Researcher: The target is a DUF3768 domain-containing protein from Mesorhizobium.

Target sequence: MTCLTERVGRQSAADRTARIRTLNDQLRQTGTGGRMVMTAGVAALPAQELGAILLAIANFDAFDEDNDPWGQHDCALLHVGDRQLFFKIDYYDRALLNLSPDASDPAVTIRVMTVMLPEEY

Starting binder: PPVDLTPEERELAEEILDLIEEKMELHKDDPQAQKDFRVLARIASGINMLLILAGIYAYVKEQV

Predicted structure:
């Protein structure tokens, strides 16, 4: 019981992390499973650059222990041409009033990805 | 959910998807272009923000 309980506990936390990562990747790569928003600074960029930014974010794969220590793929800094961009995924409850009670559960979560300039973070 | 789309956003998203189909045929021998256009099509289908849709449209239109 004790050994199995400890192993299940560690596996359950890893399973939860993997579910969060999968949901975050789905939103980032496909725009589905949540909402994408842009800050005023990003919204002011030339229209063609906005498309390139979204493509670069969707294709981003340079997560590592230094920039993504929790393995959730929930934020990153990246370059699109000479410009630095930052994206961050936040988790709200279904009423959009508080933090989500469980970011791994889409039934109780509204997932929001915000694309911003680094100075806006 | 589609409840968030305005008529303008829906119309633009449909135009984007039509344009992407045309560009994918023109670039049928370019595997990276195929992947990129599929990504933009997915985003355009799931996004509810006119400015983002306009950005995707402008980007795709400039791909020769």
């Amino acid at each position: 019981m004790t050994c199995l309980t400890e192993r299940v506990g560690r596996q359950s936390a890893a399973d939860r992390t993997a579910r969060i990562r999968t949901l975050n990747d789905q939103l980032r790569q496909t725009g589905t499973g949540g909402r994408m928003v842009m800050t005023a600074g990003v919204a002011a960029l030339p229209a063609q650059e906005l498309g390139a930014i979204l493509l670069a974010i969707a294709n981003f794969d340079a997560f590592d222990e230094d920039n993504d220590p929790w393995g959730q793929h929930d934020c990153a800094l990246l370059h699109v041409g000479d410009r630095q961009l930052f994206f961050k995924i936040d988790y709200y409850d279904r009423a959009l009033l508080n933090l989500s009670p469980d970011a791994s559960d889409p039934a109780v979560t509204i997932r929001v990805m915000t694309v911003m300039l680094p100075e806006e973070y | 959910p589609p409840v968030d789309l305005t008529p303008e956003e829906r119309e633009l998203a449909e135009e984007i998807l039509d344009l992407i189909e045309e560009k994918m045929e023109l670039h049928k021998d370019d595997p990276q272009a195929q992947k990129d256009f599929r990504v933009l099509a997915r985003i355009a289908s799931g996004i509810n923000m006119l400015l983002i849709l306009a950005g995707i449209y402008a980007y795709v239109k400039e791909q020769v």

Modeller: Every structure and binding effect discussed here is computed, not measured.

Researcher: Does the binder mutant A54T bind more or less avidly than the starting design?

Modeller: More avidly, by prediction, so it becomes the running best. The starting design has no reliably modelled binding position, whereas the mutant docks with T54, in its third helix, grazing target A47. So light a contact hardly explains the gain.

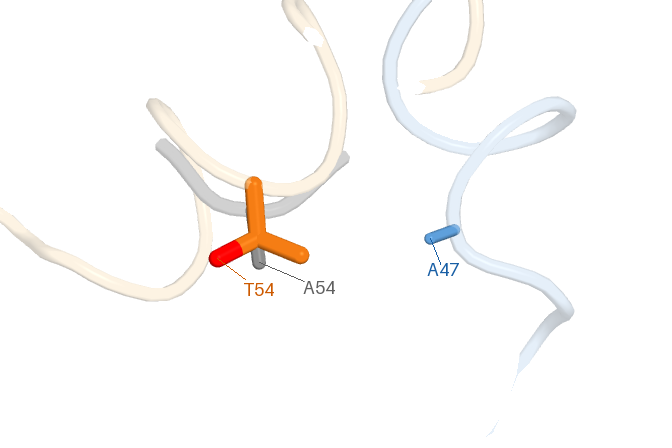
A54T beside target A47, with the old side chain gray, the new one orange and target residues blue. These views use one predicted model apiece and draw its polar contacts as dashes; the discussion ignores those that don't recur across predictions.

Researcher: Is A58V an upgrade over the running best?

Modeller: No, it's a large predicted downgrade. Binder A58 rests against target A47 and Q48, and with valine no convincing complex forms. There may be too little room against that target helix for a side chain that branches so near the backbone.

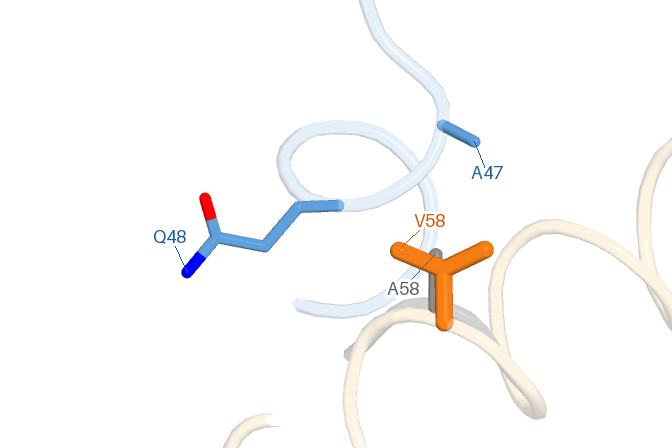
A58V with target A47 and Q48.

Researcher: Would R42H+E62Q bind better or worse?

Modeller: Worse, in the model. Binder position 42 still lies against target T30, and position 62 against target Q48. Losing the charges might matter, but the unchanged contacts don't explain the drop or single out either mutation.

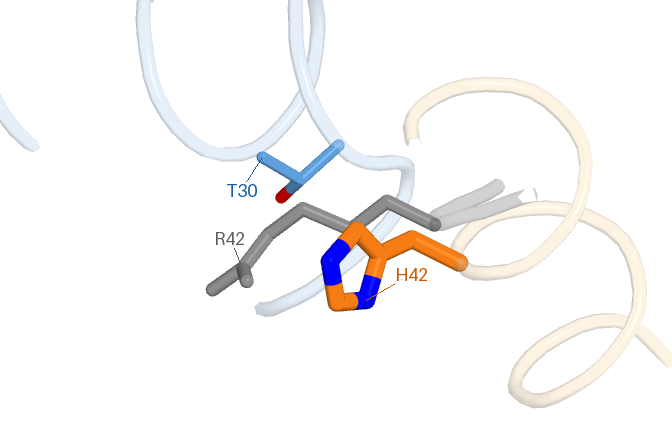
R42H with target T30.

Researcher: Does Y59M improve recognition of the target?

Modeller: No, predicted recognition worsens sharply. Y59, in the binder's third helix, covers target Q48, G51, A52 and L55, and the methionine mutant cannot be placed with confidence. Glycine and alanine leave a shallow patch on a helix, which probably suits a broad ring better than a thin, flexible chain.

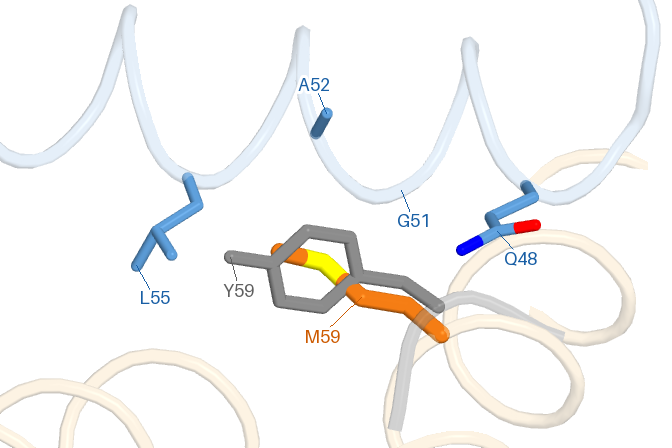
Y59M with target Q48, G51, A52 and L55.

Researcher: Is Y59N bad news for binding?

Modeller: Yes, the prediction is very bad news. Again the tyrosine's contacts give way to an uncertain placement. Asparagine is short and polar, but since nonpolar methionine also fails, the ring's size and shape seem to be what counts.

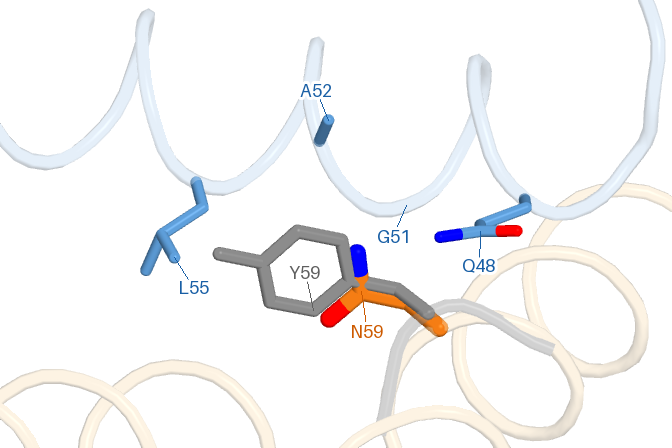
Y59N with target Q48, G51, A52 and L55.

Researcher: Does M49Q cost us anything?

Modeller: No, it gains a great deal of predicted binding and joins A54T in the running best. In a binder loop, M49 only brushes target M36, whereas glutamine hydrogen-bonds to that strand residue's backbone. Its amide probably anchors the loop in a way methionine cannot.

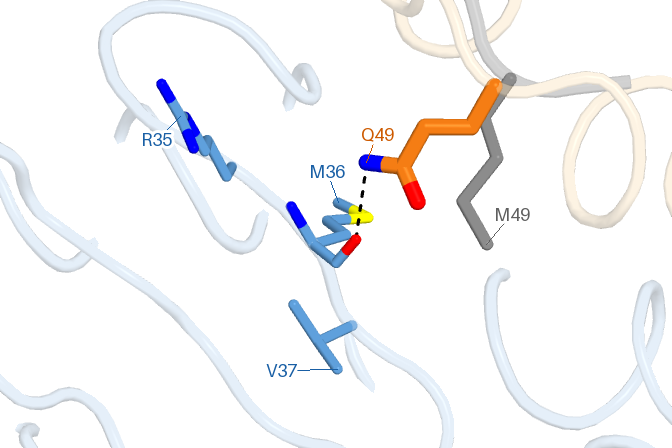
M49Q with target R35, M36 and V37.

Researcher: Does I43N+Q49F bind more or less avidly than the running best?

Modeller: Far less avidly, as computed. Beforehand, I43 in the binder's second helix leans on target T30, and binder Q49 bonds to the backbone of target M36. Afterward there is no dependable docking. Asparagine gives up nonpolar surface and phenylalanine's side chain cannot make that bond, so either could be responsible.

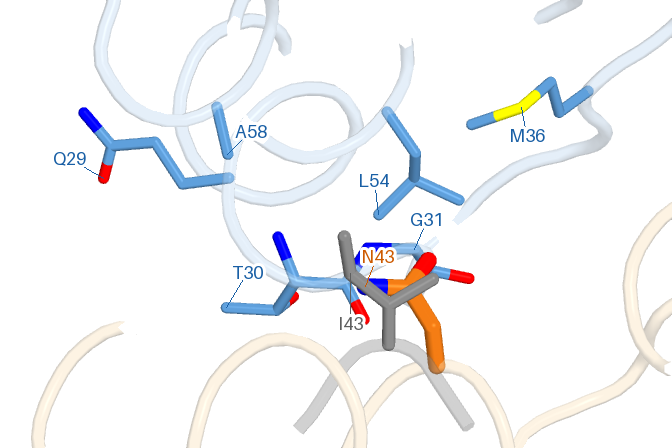
I43N with target Q29, T30, M36, L54 and A58.

Researcher: Is D36H an upgrade?

Modeller: No, it's a modelled downgrade. D36, in the binder's second helix, touches target L55 and hydrogen-bonds to target N59. Histidine does both too, so the contacts leave the loss unexplained.

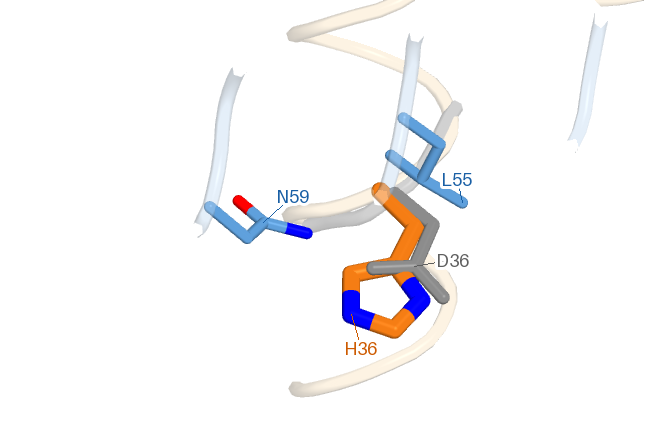
D36H with target L55 and N59.

Researcher: Would I43S+E62S bind better or worse?

Modeller: Worse, the prediction says. Binder S62 stays against target Q48 and adds a hydrogen bond to it, but binder S43 only skims target Q29 and T30, where isoleucine sits firmly on T30. Lost packing may outweigh the new bond, though the two effects aren't separated.

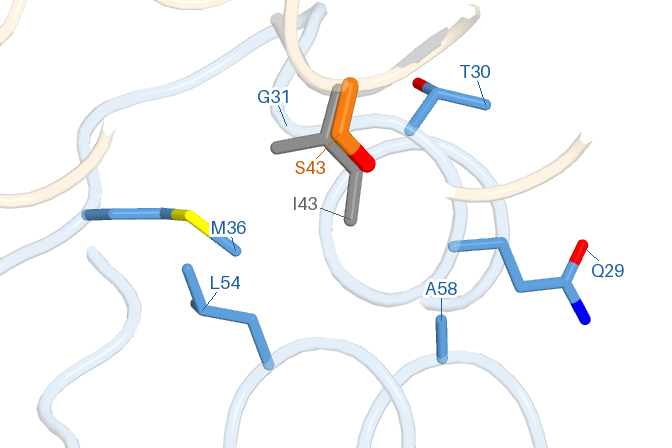
I43S with target Q29, T30, M36, L54 and A58.

Researcher: Does I43L+I52M improve recognition?

Modeller: Yes, computed recognition improves greatly, and both mutations enter the running best. Binder L43 keeps target T30 and also reaches Q29, L54 and A58. M52, in the binder's third helix, keeps target M36, M38 and L54 and adds V37, while binder L51 loses target L50. Neither new side chain branches next to the backbone as isoleucine does, which may help them spread over this largely nonpolar surface. The credit belongs to the pair.

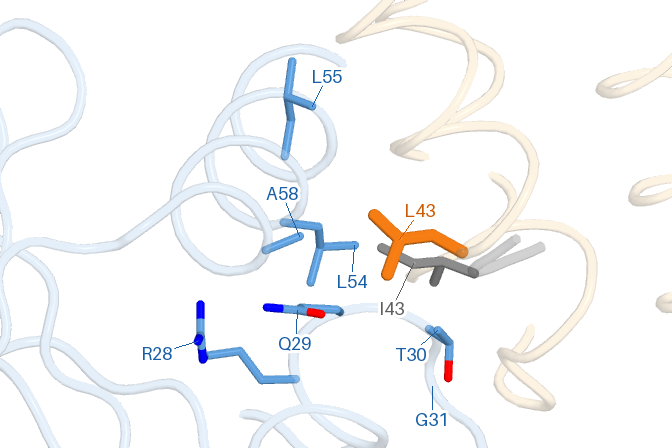
I43L with target Q29, T30, L54 and A58.

Researcher: Is I56A bad news for binding?

Modeller: Yes, predicted binding falls steeply. I56, in the binder's third helix, presses on target L54, and the alanine mutant has no trustworthy bound position. A lone methyl group probably leaves a gap in the hydrophobic packing.

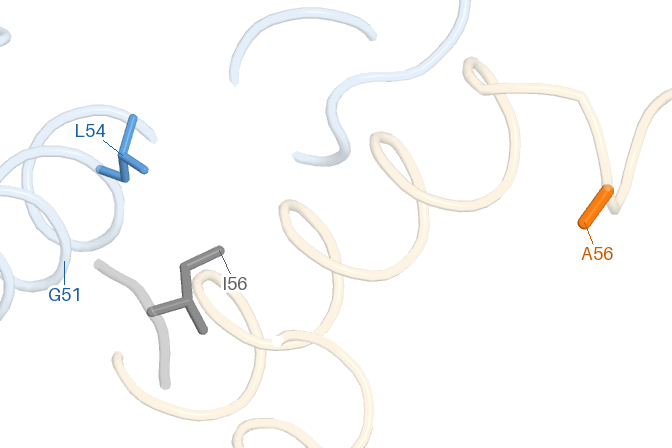
I56A laid onto the earlier design's pose, with target G51 and L54.

Researcher: Does D36F cost us anything?

Modeller: Yes, binding is lost in the model. Phenylalanine lies against target L55 and N59 but lacks aspartate's hydrogen bond to N59. That is unlikely to be the whole story, because histidine keeps the bond and also does worse.

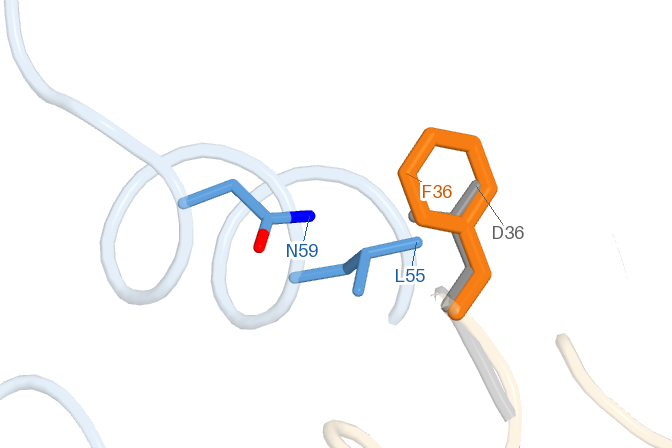
D36F with target L55 and N59.

Researcher: Does D36N+L43V bind more or less avidly?

Modeller: Less avidly, by prediction. Binder N36 retains the contact with target L55 and the bond to N59. Binder V43 loses target L54 and only grazes Q29, T30 and A58, all of which leucine meets closely. Valine's shorter reach is a plausible cause, but so is the missing charge at binder position 36.

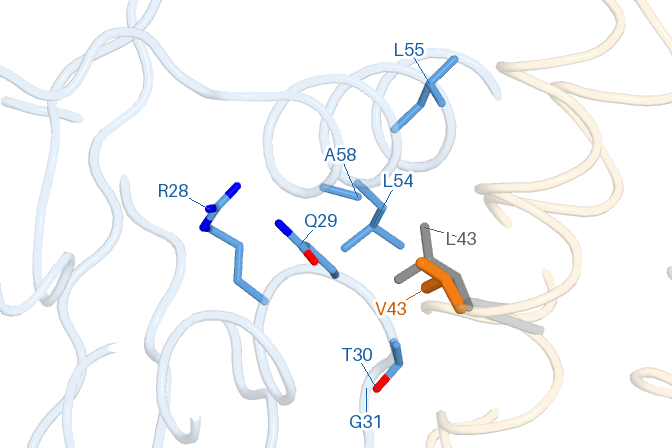
L43V with target Q29, T30, L54 and A58.

Researcher: Is M52K an upgrade?

Modeller: No, it's a severe computed downgrade. Lysine still meets target M36, M38 and L54, and even bonds to the M36 backbone, but it loses V37. Binder L51 also trades target M38 for L50. Burying a charge among nonpolar side chains probably costs more than the hydrogen bond repays.

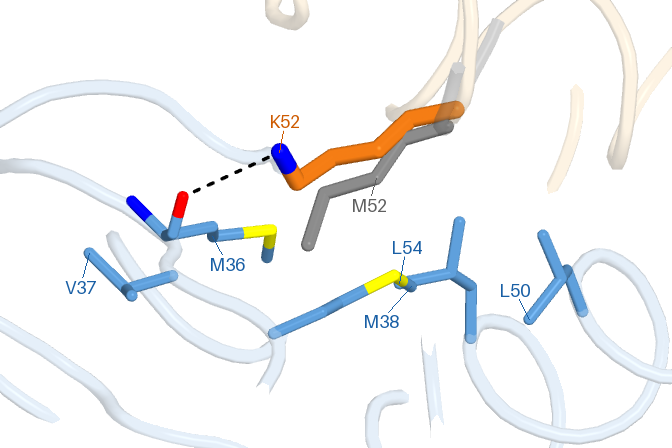
M52K with target M36, V37, M38, L50 and L54.

Researcher: Would M52I+A58E bind better or worse?

Modeller: It's expected to bind worse. Binder E58 keeps alanine's contacts with target A47 and Q48, while binder I52 loses target V37. Elsewhere, binder L43 loses target A58, binder I56 loses target L54, and binder L51 swaps target M38 for L50. This fits methionine helping to seat its neighbours, though the glutamate may share the blame.

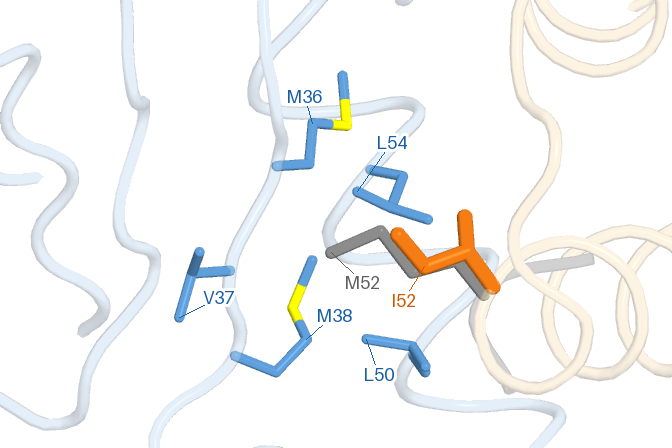
M52I with target M36, V37, M38, L50 and L54.

Researcher: Does V39L improve recognition?

Modeller: No, predicted recognition is about the same, so the running best keeps valine. V39, in the binder's second helix, rests on target L55. Leucine extends to target A58 and N59 as well, but binder L43 loses its own contact with that alanine, so the changes may cancel.

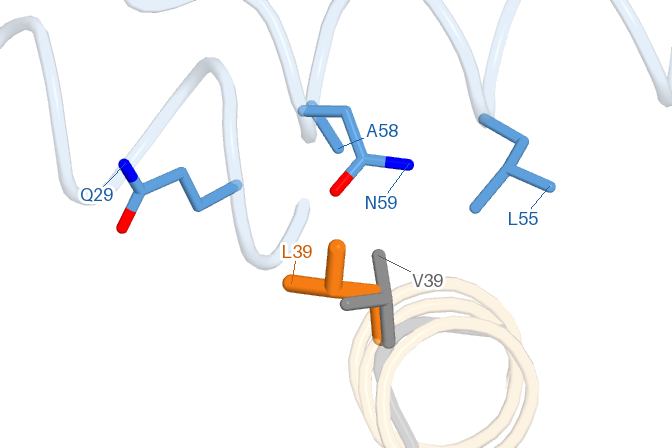
V39L with target Q29, L55, A58 and N59.

Researcher: Which design comes out best overall?

Modeller: The one carrying I43L+M49Q+I52M+A54T. It is predicted to bind far better than the start, with a confidently modelled interface.

Its sequence is: PPVDLTPEERELAEEILDLIEEKMELHKDDPQAQKDFRVLARLASGINQLLMLTGIYAYVKEQV

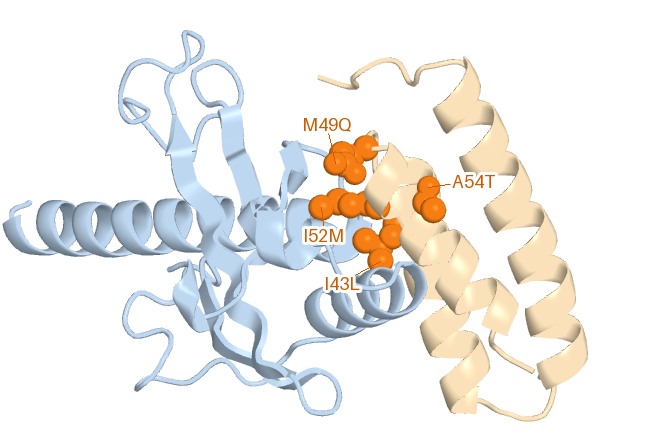
The whole final complex, with the target pale blue, the binder pale orange and side chains that differ from the start as orange spheres.

Researcher: What does this target want from a binder?

Modeller: The predictions favor a nonpolar core around target L54. Binder L43 bridges it to target Q29 and T30, binder M52 links it to the target strand from M36 to M38, and binder I56 fills in alongside. They also favor tyrosine at binder position 59, over target G51, A52 and L55, and accept valine or leucine at binder position 39.

Among the binder's polar residues, they favor aspartate at 36, facing target N59, along with threonine at 54 and glutamine at 49. The glutamine bonds to the target backbone when introduced, although neither it nor the threonine is among the final model's contacts.

In the binder, the things to avoid are lysine at 52, shrinking 56, losing the ring at 59 and valine at 58. Short or polar side chains at 43 also look unfavorable, though that evidence comes only from double mutants. A new hydrogen bond is no guarantee of better predicted binding when packing suffers.